User: The target is NusA, a probable transcription termination protein from Halococcus morrhuae. How does this starting antibody Fv sit on it?

Target: MRVTLSDTALRHIALFEDVTGASAVDCLVDDDRVCFLVATGEMSDAIGPDGTTVEQVEERLDKRVSLVENADTAELFVANALAPAVVHNVTISENASTVAYAEVDRADTGVAIGRDGETIETARRLAERQFDIDDIELA

Starting design: VH: EVQLVQSGAEVKKPGSSVKVSCKASGGTFSRYWIGWVRQAPGQGLEWMGGIIPILGRADYAQKFQGRVTITADESTTTAYMELSGLTSDDTAVYYCARDYYGSGFDYWGQGTTVTVSS VL: EIVLTQSPDFQSVTPKEKVTITCRASQRIGSYLHWYQQKPDQPPKLLIKYASQSISGVPSRFSGSGSGTDFTLTINGLEAEDAGTYYCHQSYSLPWTFGPGTKVDIK

Backbone model:
């Protein structure tokens, strides 16, 4: 199943792809930020030398931009979505609901949550959209 | 290769309606914005509204809200703009144009002259 | 609604000289600004997208710069065929709007 993209998300993806040359498979749009789910293997193109390419995207969108690298498995996907936090292991539990348990380095719990919970909430939204994961728990 | 071909010129009486067609060929239809832009004699360009055919969602400039209806037919790759309650101020050339999600209007129709005379 | 203003309204320019046209937005629009050229009795033609990105088939003498609220279209070495009216256009938010146009004539 492929995700449904809003009009605004499609506009931002087109601009992102024109600027970076990388592909985005999903885009989350908030009031002051945008998150792109970047095709596997294309993060360096999206970021550019010293982050200059992603900074151009931020300038053109006039919003903060974050990037998550896509992955073929739910476990790797969740780890990627919590980057740069060090994730030691991810376990998927499929009982009444599907929950990903991410073993994050204790020093990195704050990084995994992010400012005002932005990182963990973004990770949850992407994981639900791409893998039908209902929640992410930090362990 | 991409072409937008519009219906012919029209002469209309005040109070009537006009419906202009825009047939697309040589490219993808359903996933592009088809926008409508008009230009009164000696005046600038005025965006009226547009539609993304696959979504069926039309958006309109406030000035035309209630008088304009924009539709699309995917089977014939044709978009339509209907403007009602015509006055002499609506005398203009009406263009359709293609846009990929806010990247600018890269292909334009030839224009349709609508003359509203009493 | 985002208002775009352009300056100057008119320019009469000697061939091979530089033309500078400015567009100002009433609020920040990132780089969602595009430039068009229109010759008499013709539809507009896209010259520059996203403030500064070139379009295939458009001569390299046309360039754009700016972001936020202040944008510039530059013609570096005006040719006779460049006479016409130039419009800026924002696609940042609906309703989309155009600037009033800048007419460029050849001296």
């Amino acid at each position: 199943m492929r995700v449904t993209l809003s009009d605004t998300a499609l506009r931002h993806i087109a601009l992102f792809e024109d600027v970076t040359g990388a592909s985005a498979v999903d885009c989350l749009v908030d009031d002051d930020r945008v998150c792109f789910l970047v095709a596997t293997g294309e993060m360096s193109d999206a970021i550019g030398p010293d982050g200059t390419t992603v900074e151009q995207v931020e300038e053109r969108l006039d919003k903060r931009v974050s990037l998550v690298e896509n992955a073929d498995t739910a476990e790797l996907f969740v780890a990627n979505a919590l980057a740069p936090a060090v994730v030691h292991n991810v376990t998927i539990s499929e009982n009444a609901s599907t929950v990903a348990y991410a073993e994050v380095d204790r020093a990195d719990t704050g990084v995994a949550i992010g400012r005002d919970g932005e990182t963990i909430e973004t990770a949850r939204r992407l994981a639900e959209r791409q893998f039908d994961i209902d929640d992410i728990e930090l362990a | 290769e991409v072409q937008l071909v519009q219906s012919g010129a029209e002469v209309k009486k005040p109070g009537s309606s006009v419906k202009v067609s825009c047939k697309a060929s040589g490219g993808t239809f359903s996933r592009y914005w088809i926008g409508w832009v008009r230009q009164a004699p000696g005046q600038g360009l005025e965006w009226m509204g547009g539609i993304i055919p696959i979504l069926g969602r039309a958006d309109y400039a406030q000035k035309f809200q209630g008088r304009v209806t924009i539709t699309a037919d995917e089977s014939t790759t044709t978009a339509y703009m209907e403007l009602s309650g015509l006055t002499s101020d609506d005398t203009a050339v009406y263009y359709c144009a293609r846009d990929y999600y806010g990247s600018g209007f890269d292909y334009w129709g030839q224009g349709t002259t609508v003359t509203v005379s009493s | 609604e985002i208002v775009l203003t352009q300056s100057p309204d008119f320019q009469s320019v000697t061939p091979k000289e530089k033309v500078t046209i400015t567009c100002r937005a009433s609020q920040r629009i990132g780089s969602y600004l595009h430039w068009y050229q229109q010759k008499p009795d013709q539809p507009p033609k896209l010259l520059i997208k996203y403030a500064s990105q070139s379009i295939s088939g458009v001569p390299s003498r046309f360039s754009g710069s700016g972001s936020g609220t202040d944008f510039t279209l530059t013609i570096n070495g005006l040719e006779a065929e460049d006479a016409g009216t130039y419009y800026c256009h924002q696609s940042y938010s609906l309703p989309w709007t155009f600037g009033p146009g800048t007419k460029v004539d050849i001296k």

Expert: It has no reliable placement. Every structure and outcome here is a computed prediction, not a laboratory measurement. H: and L: mark the antibody's heavy and light chains, each numbered sequentially; unprefixed residues are the target's.

User: Does H:Trp33 to Ala with H:Gly50 to Phe reduce predicted binding?

Expert: No, it stays equally poor. With these CDR-H1 and CDR-H2 mutations the placement is still uncertain, so the parent sequence stands.

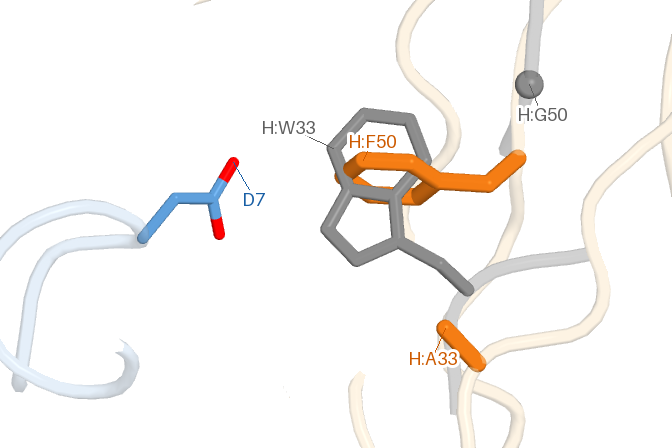
H:Gly50 to Phe and H:Trp33 to Ala are shown with Asp7, with old side chains gray, new ones orange and target residues blue. Here and below, any dashes link polar atoms that lie close in one sampled model; the text goes by what most predictions agree on, which may be fewer bonds.

User: How's binding affected by H:Trp33 to Ala with H:Leu55 to Trp?

Expert: It isn't, really, in the prediction. A larger aromatic in CDR-H2 leaves this candidate unsettled too, and it is dropped.

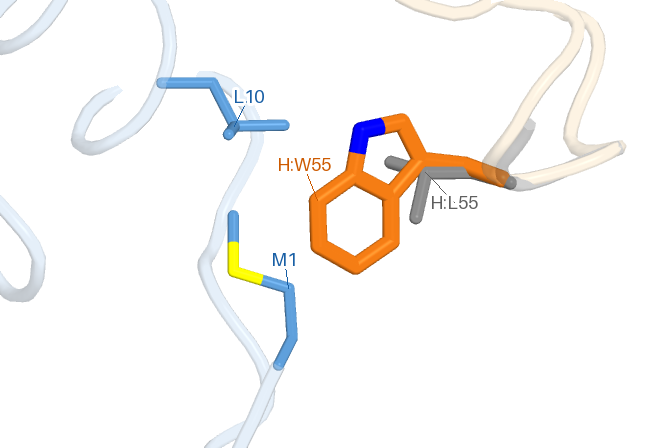
H:Leu55 to Trp is shown with Met1 and Leu10, the old binder overlaid on the new pose.

User: Does H:Trp33 to Ala with L:Leu94 to His improve recognition?

Expert: No; predicted recognition is just as poor, with no trustworthy contacts. Nevertheless, this candidate, with its CDR-L3 histidine, becomes the parent sequence.

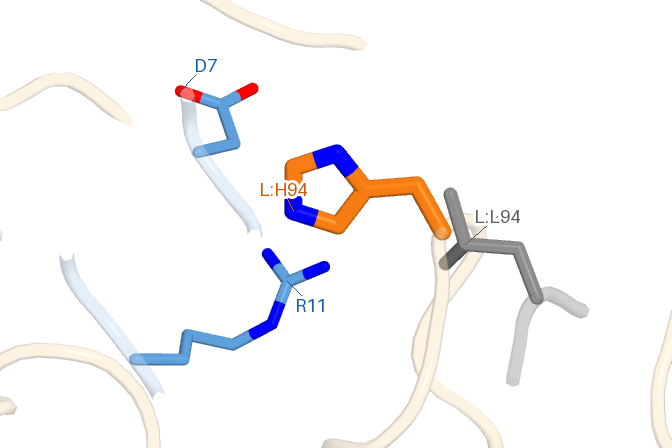
L:Leu94 to His is shown with Asp7 and Arg11.

User: Does H:Leu55 to Tyr with L:His94 to Leu reduce binding?

Expert: No, predicted binding stays poor. Another aromatic at this position, with the original light chain restored, gives no dependable placement. Neither mutation is kept.

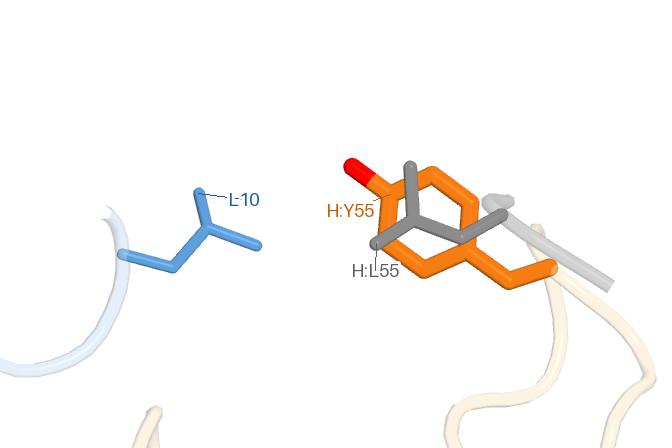
H:Leu55 to Tyr is shown with Leu10.

User: How's binding affected by H:Arg57 to Tyr with L:His94 to Leu?

Expert: It is predicted to be equally poor. CDR-H2 loses a positive charge, the interface remains undefined, and the parent sequence stays.

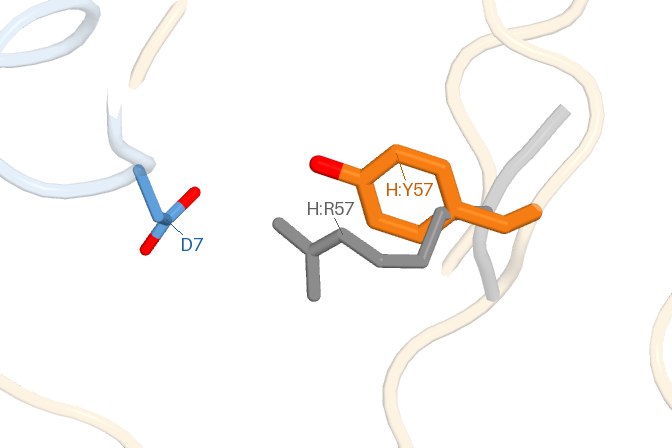
H:Arg57 to Tyr is shown with Asp7.

User: Does H:Ala33 to Glu with L:His94 to Leu improve recognition?

Expert: No; modelled recognition is unaffected. With an acid in CDR-H1, this candidate still lacks a credible orientation and is set aside.

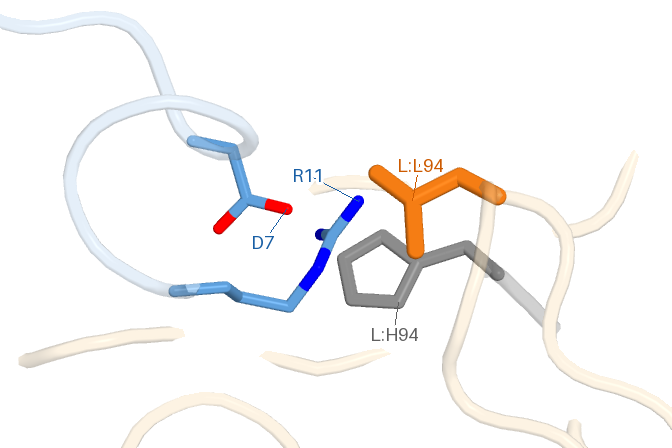
L:His94 to Leu is shown with Asp7 and Arg11.

User: Does H:Gly27 to Tyr with L:Ser52 to Asp reduce binding?

Expert: No, it greatly increases predicted binding. A defined interface appears, with L:Asp52 in CDR-L2 forming a salt bridge to Arg60 on a target helix. H:Tyr27 in CDR-H1 makes no consistent contact. The charge pair plausibly anchors the antibody, but neither mutation is tested alone. Both carry forward.

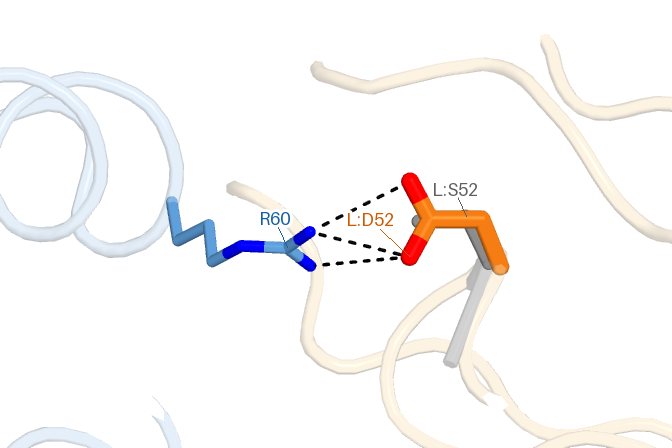
L:Ser52 to Asp is shown with Arg60.

User: How's binding affected by L:Ser93 to Glu with L:His94 to Thr?

Expert: Hardly at all, as modelled. L:Glu93 only grazes Arg11, like the serine, while threonine gives up histidine's faint contact with Asp7 and Arg11. Backbone hydrogen bonds from L:Ser91 and L:Tyr92 to Arg11 also vanish, without evident cost. The parent sequence stays.

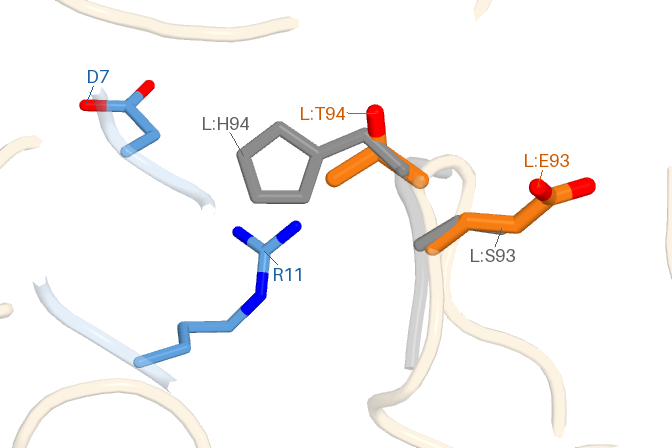
L:Ser93 to Glu and L:His94 to Thr are shown with Asp7 and Arg11.

User: Do H:Tyr101 to Trp, L:Tyr50 to Met and L:Ser93 to Glu together improve recognition?

Expert: No, predicted recognition worsens. In CDR-H3, tryptophan lies against Leu10, Arg11 and Ala14 as tyrosine does, and L:Glu93 remains peripheral. L:Met50 keeps the backbone hydrogen bond to Arg60 but loses the ring's packing against Leu15 and Asp18. Asp18 also loses its salt bridge with L:Lys49 and hydrogen bond with L:Gln53.

These losses may outweigh new contacts from L:Ser31 to Arg60 and from L:Tyr92 to His12 and Lys63, though no mutation is isolated. None is kept.

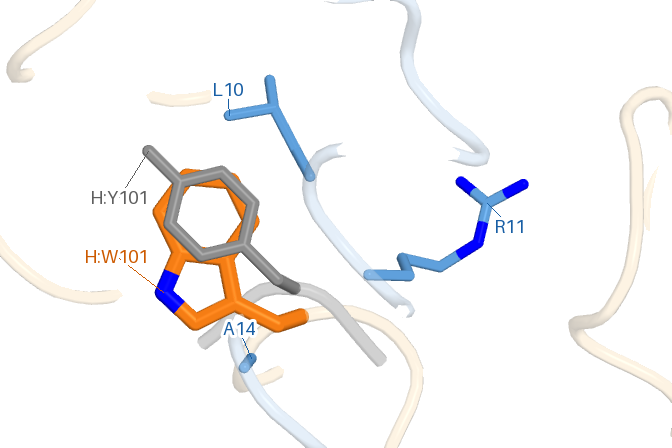
H:Tyr101 to Trp is shown with Leu10, Arg11 and Ala14.

User: Does H:Gly50 to Tyr with H:Asp59 to Arg reduce binding?

Expert: No, predicted binding rises sharply. In the parent sequence, H:Asp59 puts a negative charge near the likewise negative Asp7. Arginine instead rests against Asp7 and forms a salt bridge, while H:Tyr50 hydrogen-bonds to it where glycine offers no stable contact.

Elsewhere, H:Arg57 gains a hydrogen bond to the Leu5 backbone, and L:His94 settles against Asp7 and hydrogen-bonds to Arg11, although H:Tyr101 loses its packing with Arg11. Replacing repulsion with attraction probably helps, but the credit belongs to the pair. Both carry forward.

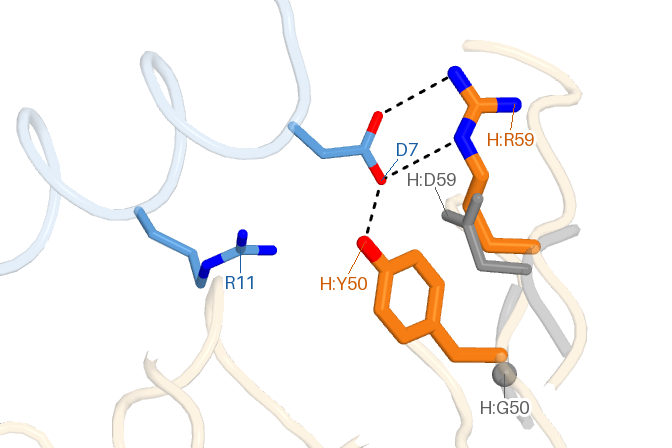
H:Asp59 to Arg and H:Gly50 to Tyr are shown with Asp7 and Arg11.

User: How's binding affected by L:Ser31 to Asp?

Expert: Very negatively, in the prediction. This CDR-L1 serine nestles against Arg60, their backbones hydrogen-bonded; with aspartate, the antibody has no reliable placement. The spot may be too tight for a carboxylate, or too near Asp62, despite the neighbouring arginine. Serine stays.

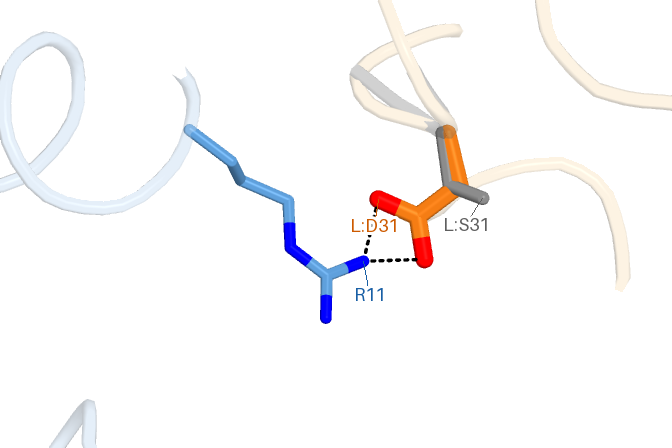
L:Ser31 to Asp is shown with Arg11, the old binder overlaid on the new pose.

User: Does H:Ser30 to Thr with H:Ile54 to Ser improve recognition?

Expert: No, computed recognition worsens greatly, and the placement becomes uncertain. Neither original residue, in CDR-H1 and CDR-H2 respectively, consistently touches the target, so contacts don't explain this. The candidate is dropped.

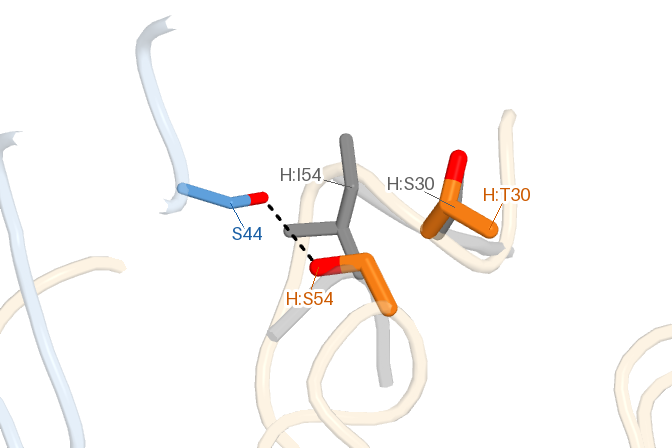
H:Ile54 to Ser and H:Ser30 to Thr are shown with Ser44, the old binder overlaid on the new pose.

User: Does L:Ser93 to Asp reduce binding?

Expert: No, predicted binding holds. Aspartate merely brushes Arg11, as serine does, forming no salt bridge. L:Arg28 gains contact with Asp62, but the parent sequence stays.

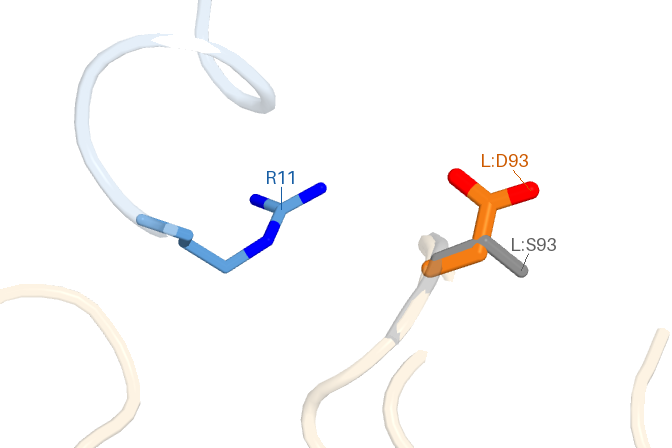
L:Ser93 to Asp is shown with Arg11.

User: How's binding affected by H:Ala33 to Asn with L:Ser93 to Glu?

Expert: Positively, as modelled, though the contacts don't show why. Neither H:Ala33 nor H:Asn33 steadily engages the target, L:Glu93 only skims Arg11, and H:Tyr101 loses its packing against Ala14. Both mutations enter the parent sequence.

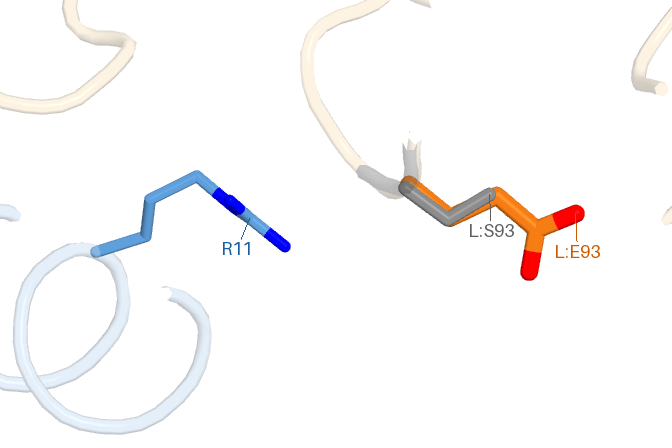
L:Ser93 to Glu is shown with Arg11.

User: Does H:Arg59 to Asn with L:Ser91 to Met improve recognition?

Expert: No, predicted recognition worsens. The shorter, neutral asparagine hardly reaches Asp7, losing arginine's packing and salt bridge. L:Met91 keeps the backbone hydrogen bond to Arg11, but L:Tyr32 no longer packs against that residue. The missing charge pair is a likely cause, although methionine may contribute. Neither is kept.

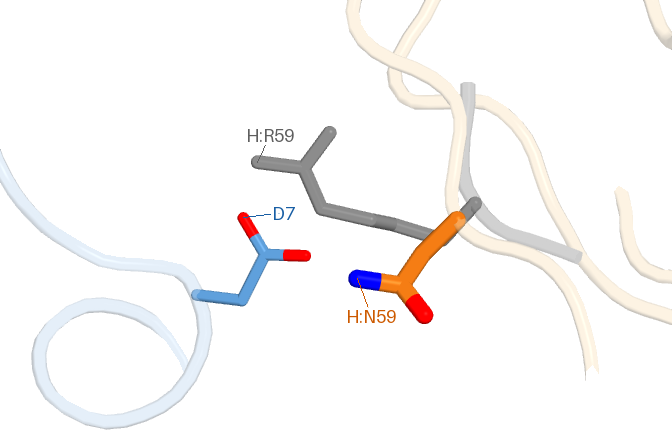
H:Arg59 to Asn is shown with Asp7.

User: Does L:Gln53 to Lys with L:His89 to Gln reduce binding?

Expert: No, binding is expected to hold. In CDR-L2, lysine replaces a hydrogen bond to Asp18 with packing and a salt bridge, but brings positive charge near Arg60, so the effects may cancel. The CDR-L3 position makes no lasting contact either way. The parent sequence stays.

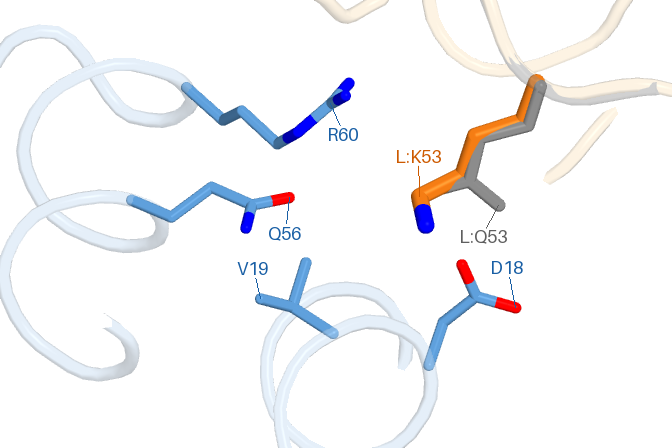
L:Gln53 to Lys is shown with Asp18, Val19, Gln56 and Arg60.

User: How's binding affected by H:Asp99 to Glu with L:Trp96 to Tyr?

Expert: Negatively, by prediction. Neither CDR-H3 acid holds a target contact, and L:Tyr96 lies against Arg11 as tryptophan does. However, hydrogen bonds from H:Tyr50 to Asp7 and H:Arg57 to Leu5 disappear, along with L:Tyr32's packing against Arg11. New contacts from H:Ile52 to Asp7, H:Ile54 to Met1 and H:Leu55 to Leu5 suggest a shifted, less favorable fit. The candidate is dropped.

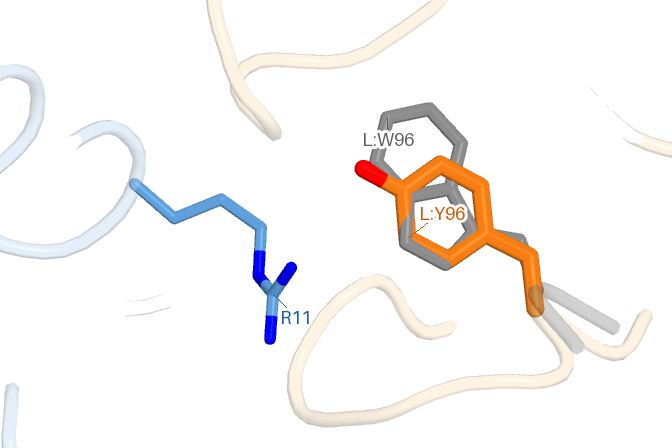
L:Trp96 to Tyr is shown with Arg11.

User: Which design is best overall?

Expert: The one combining H:Gly27 to Tyr, H:Trp33 to Asn, H:Gly50 to Tyr, H:Asp59 to Arg, L:Ser52 to Asp, L:Ser93 to Glu and L:Leu94 to His. Its interface is confidently modelled, and its predicted binding is far better than the starting design's.

Final design: VH: EVQLVQSGAEVKKPGSSVKVSCKASGYTFSRYNIGWVRQAPGQGLEWMGYIIPILGRARYAQKFQGRVTITADESTTTAYMELSGLTSDDTAVYYCARDYYGSGFDYWGQGTTVTVSS VL: EIVLTQSPDFQSVTPKEKVTITCRASQRIGSYLHWYQQKPDQPPKLLIKYADQSISGVPSRFSGSGSGTDFTLTINGLEAEDAGTYYCHQSYEHPWTFGPGTKVDIK

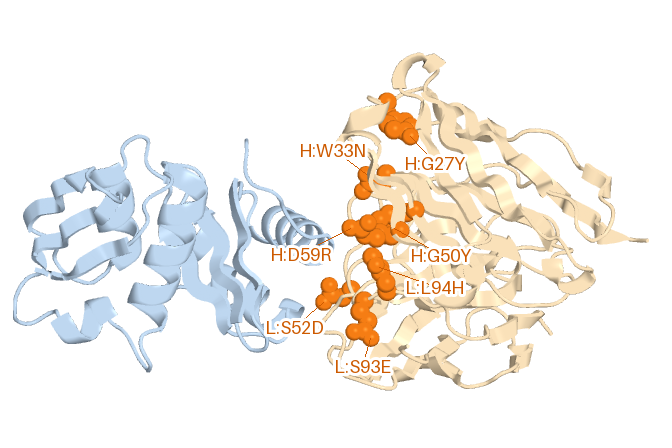
The whole final complex is shown with the target pale blue, the binder pale orange and side chains differing from the start as orange spheres.

User: What does this target want from a binder?

Expert: The predictions favor positive charges and hydrogen-bond donors around Asp7, supplied by H:Arg57, H:Arg59 and H:Tyr50. Around Arg60, they favor acidic L:Asp52 and small, neutral L:Ser31, with L:Arg28 pairing with Asp62. Asp18 takes basic L:Lys49 and polar L:Gln53.

Aromatic side chains cover the helix: L:Tyr32, L:His94 and L:Trp96 at Arg11, L:Tyr50 at Leu15 and Asp18, H:Tyr100 at Ala14 and H:Tyr101 at Leu10. The CDR-L3 backbone also hydrogen-bonds to Arg11.

The predictions disfavor aspartate in place of L:Ser31. Combined mutations further suggest avoiding an acid facing Asp7, the loss of H:Arg59, L:Tyr50 or L:Trp96, and any assumption that residues without contacts, such as H:Ser30 and H:Ile54, are free to change.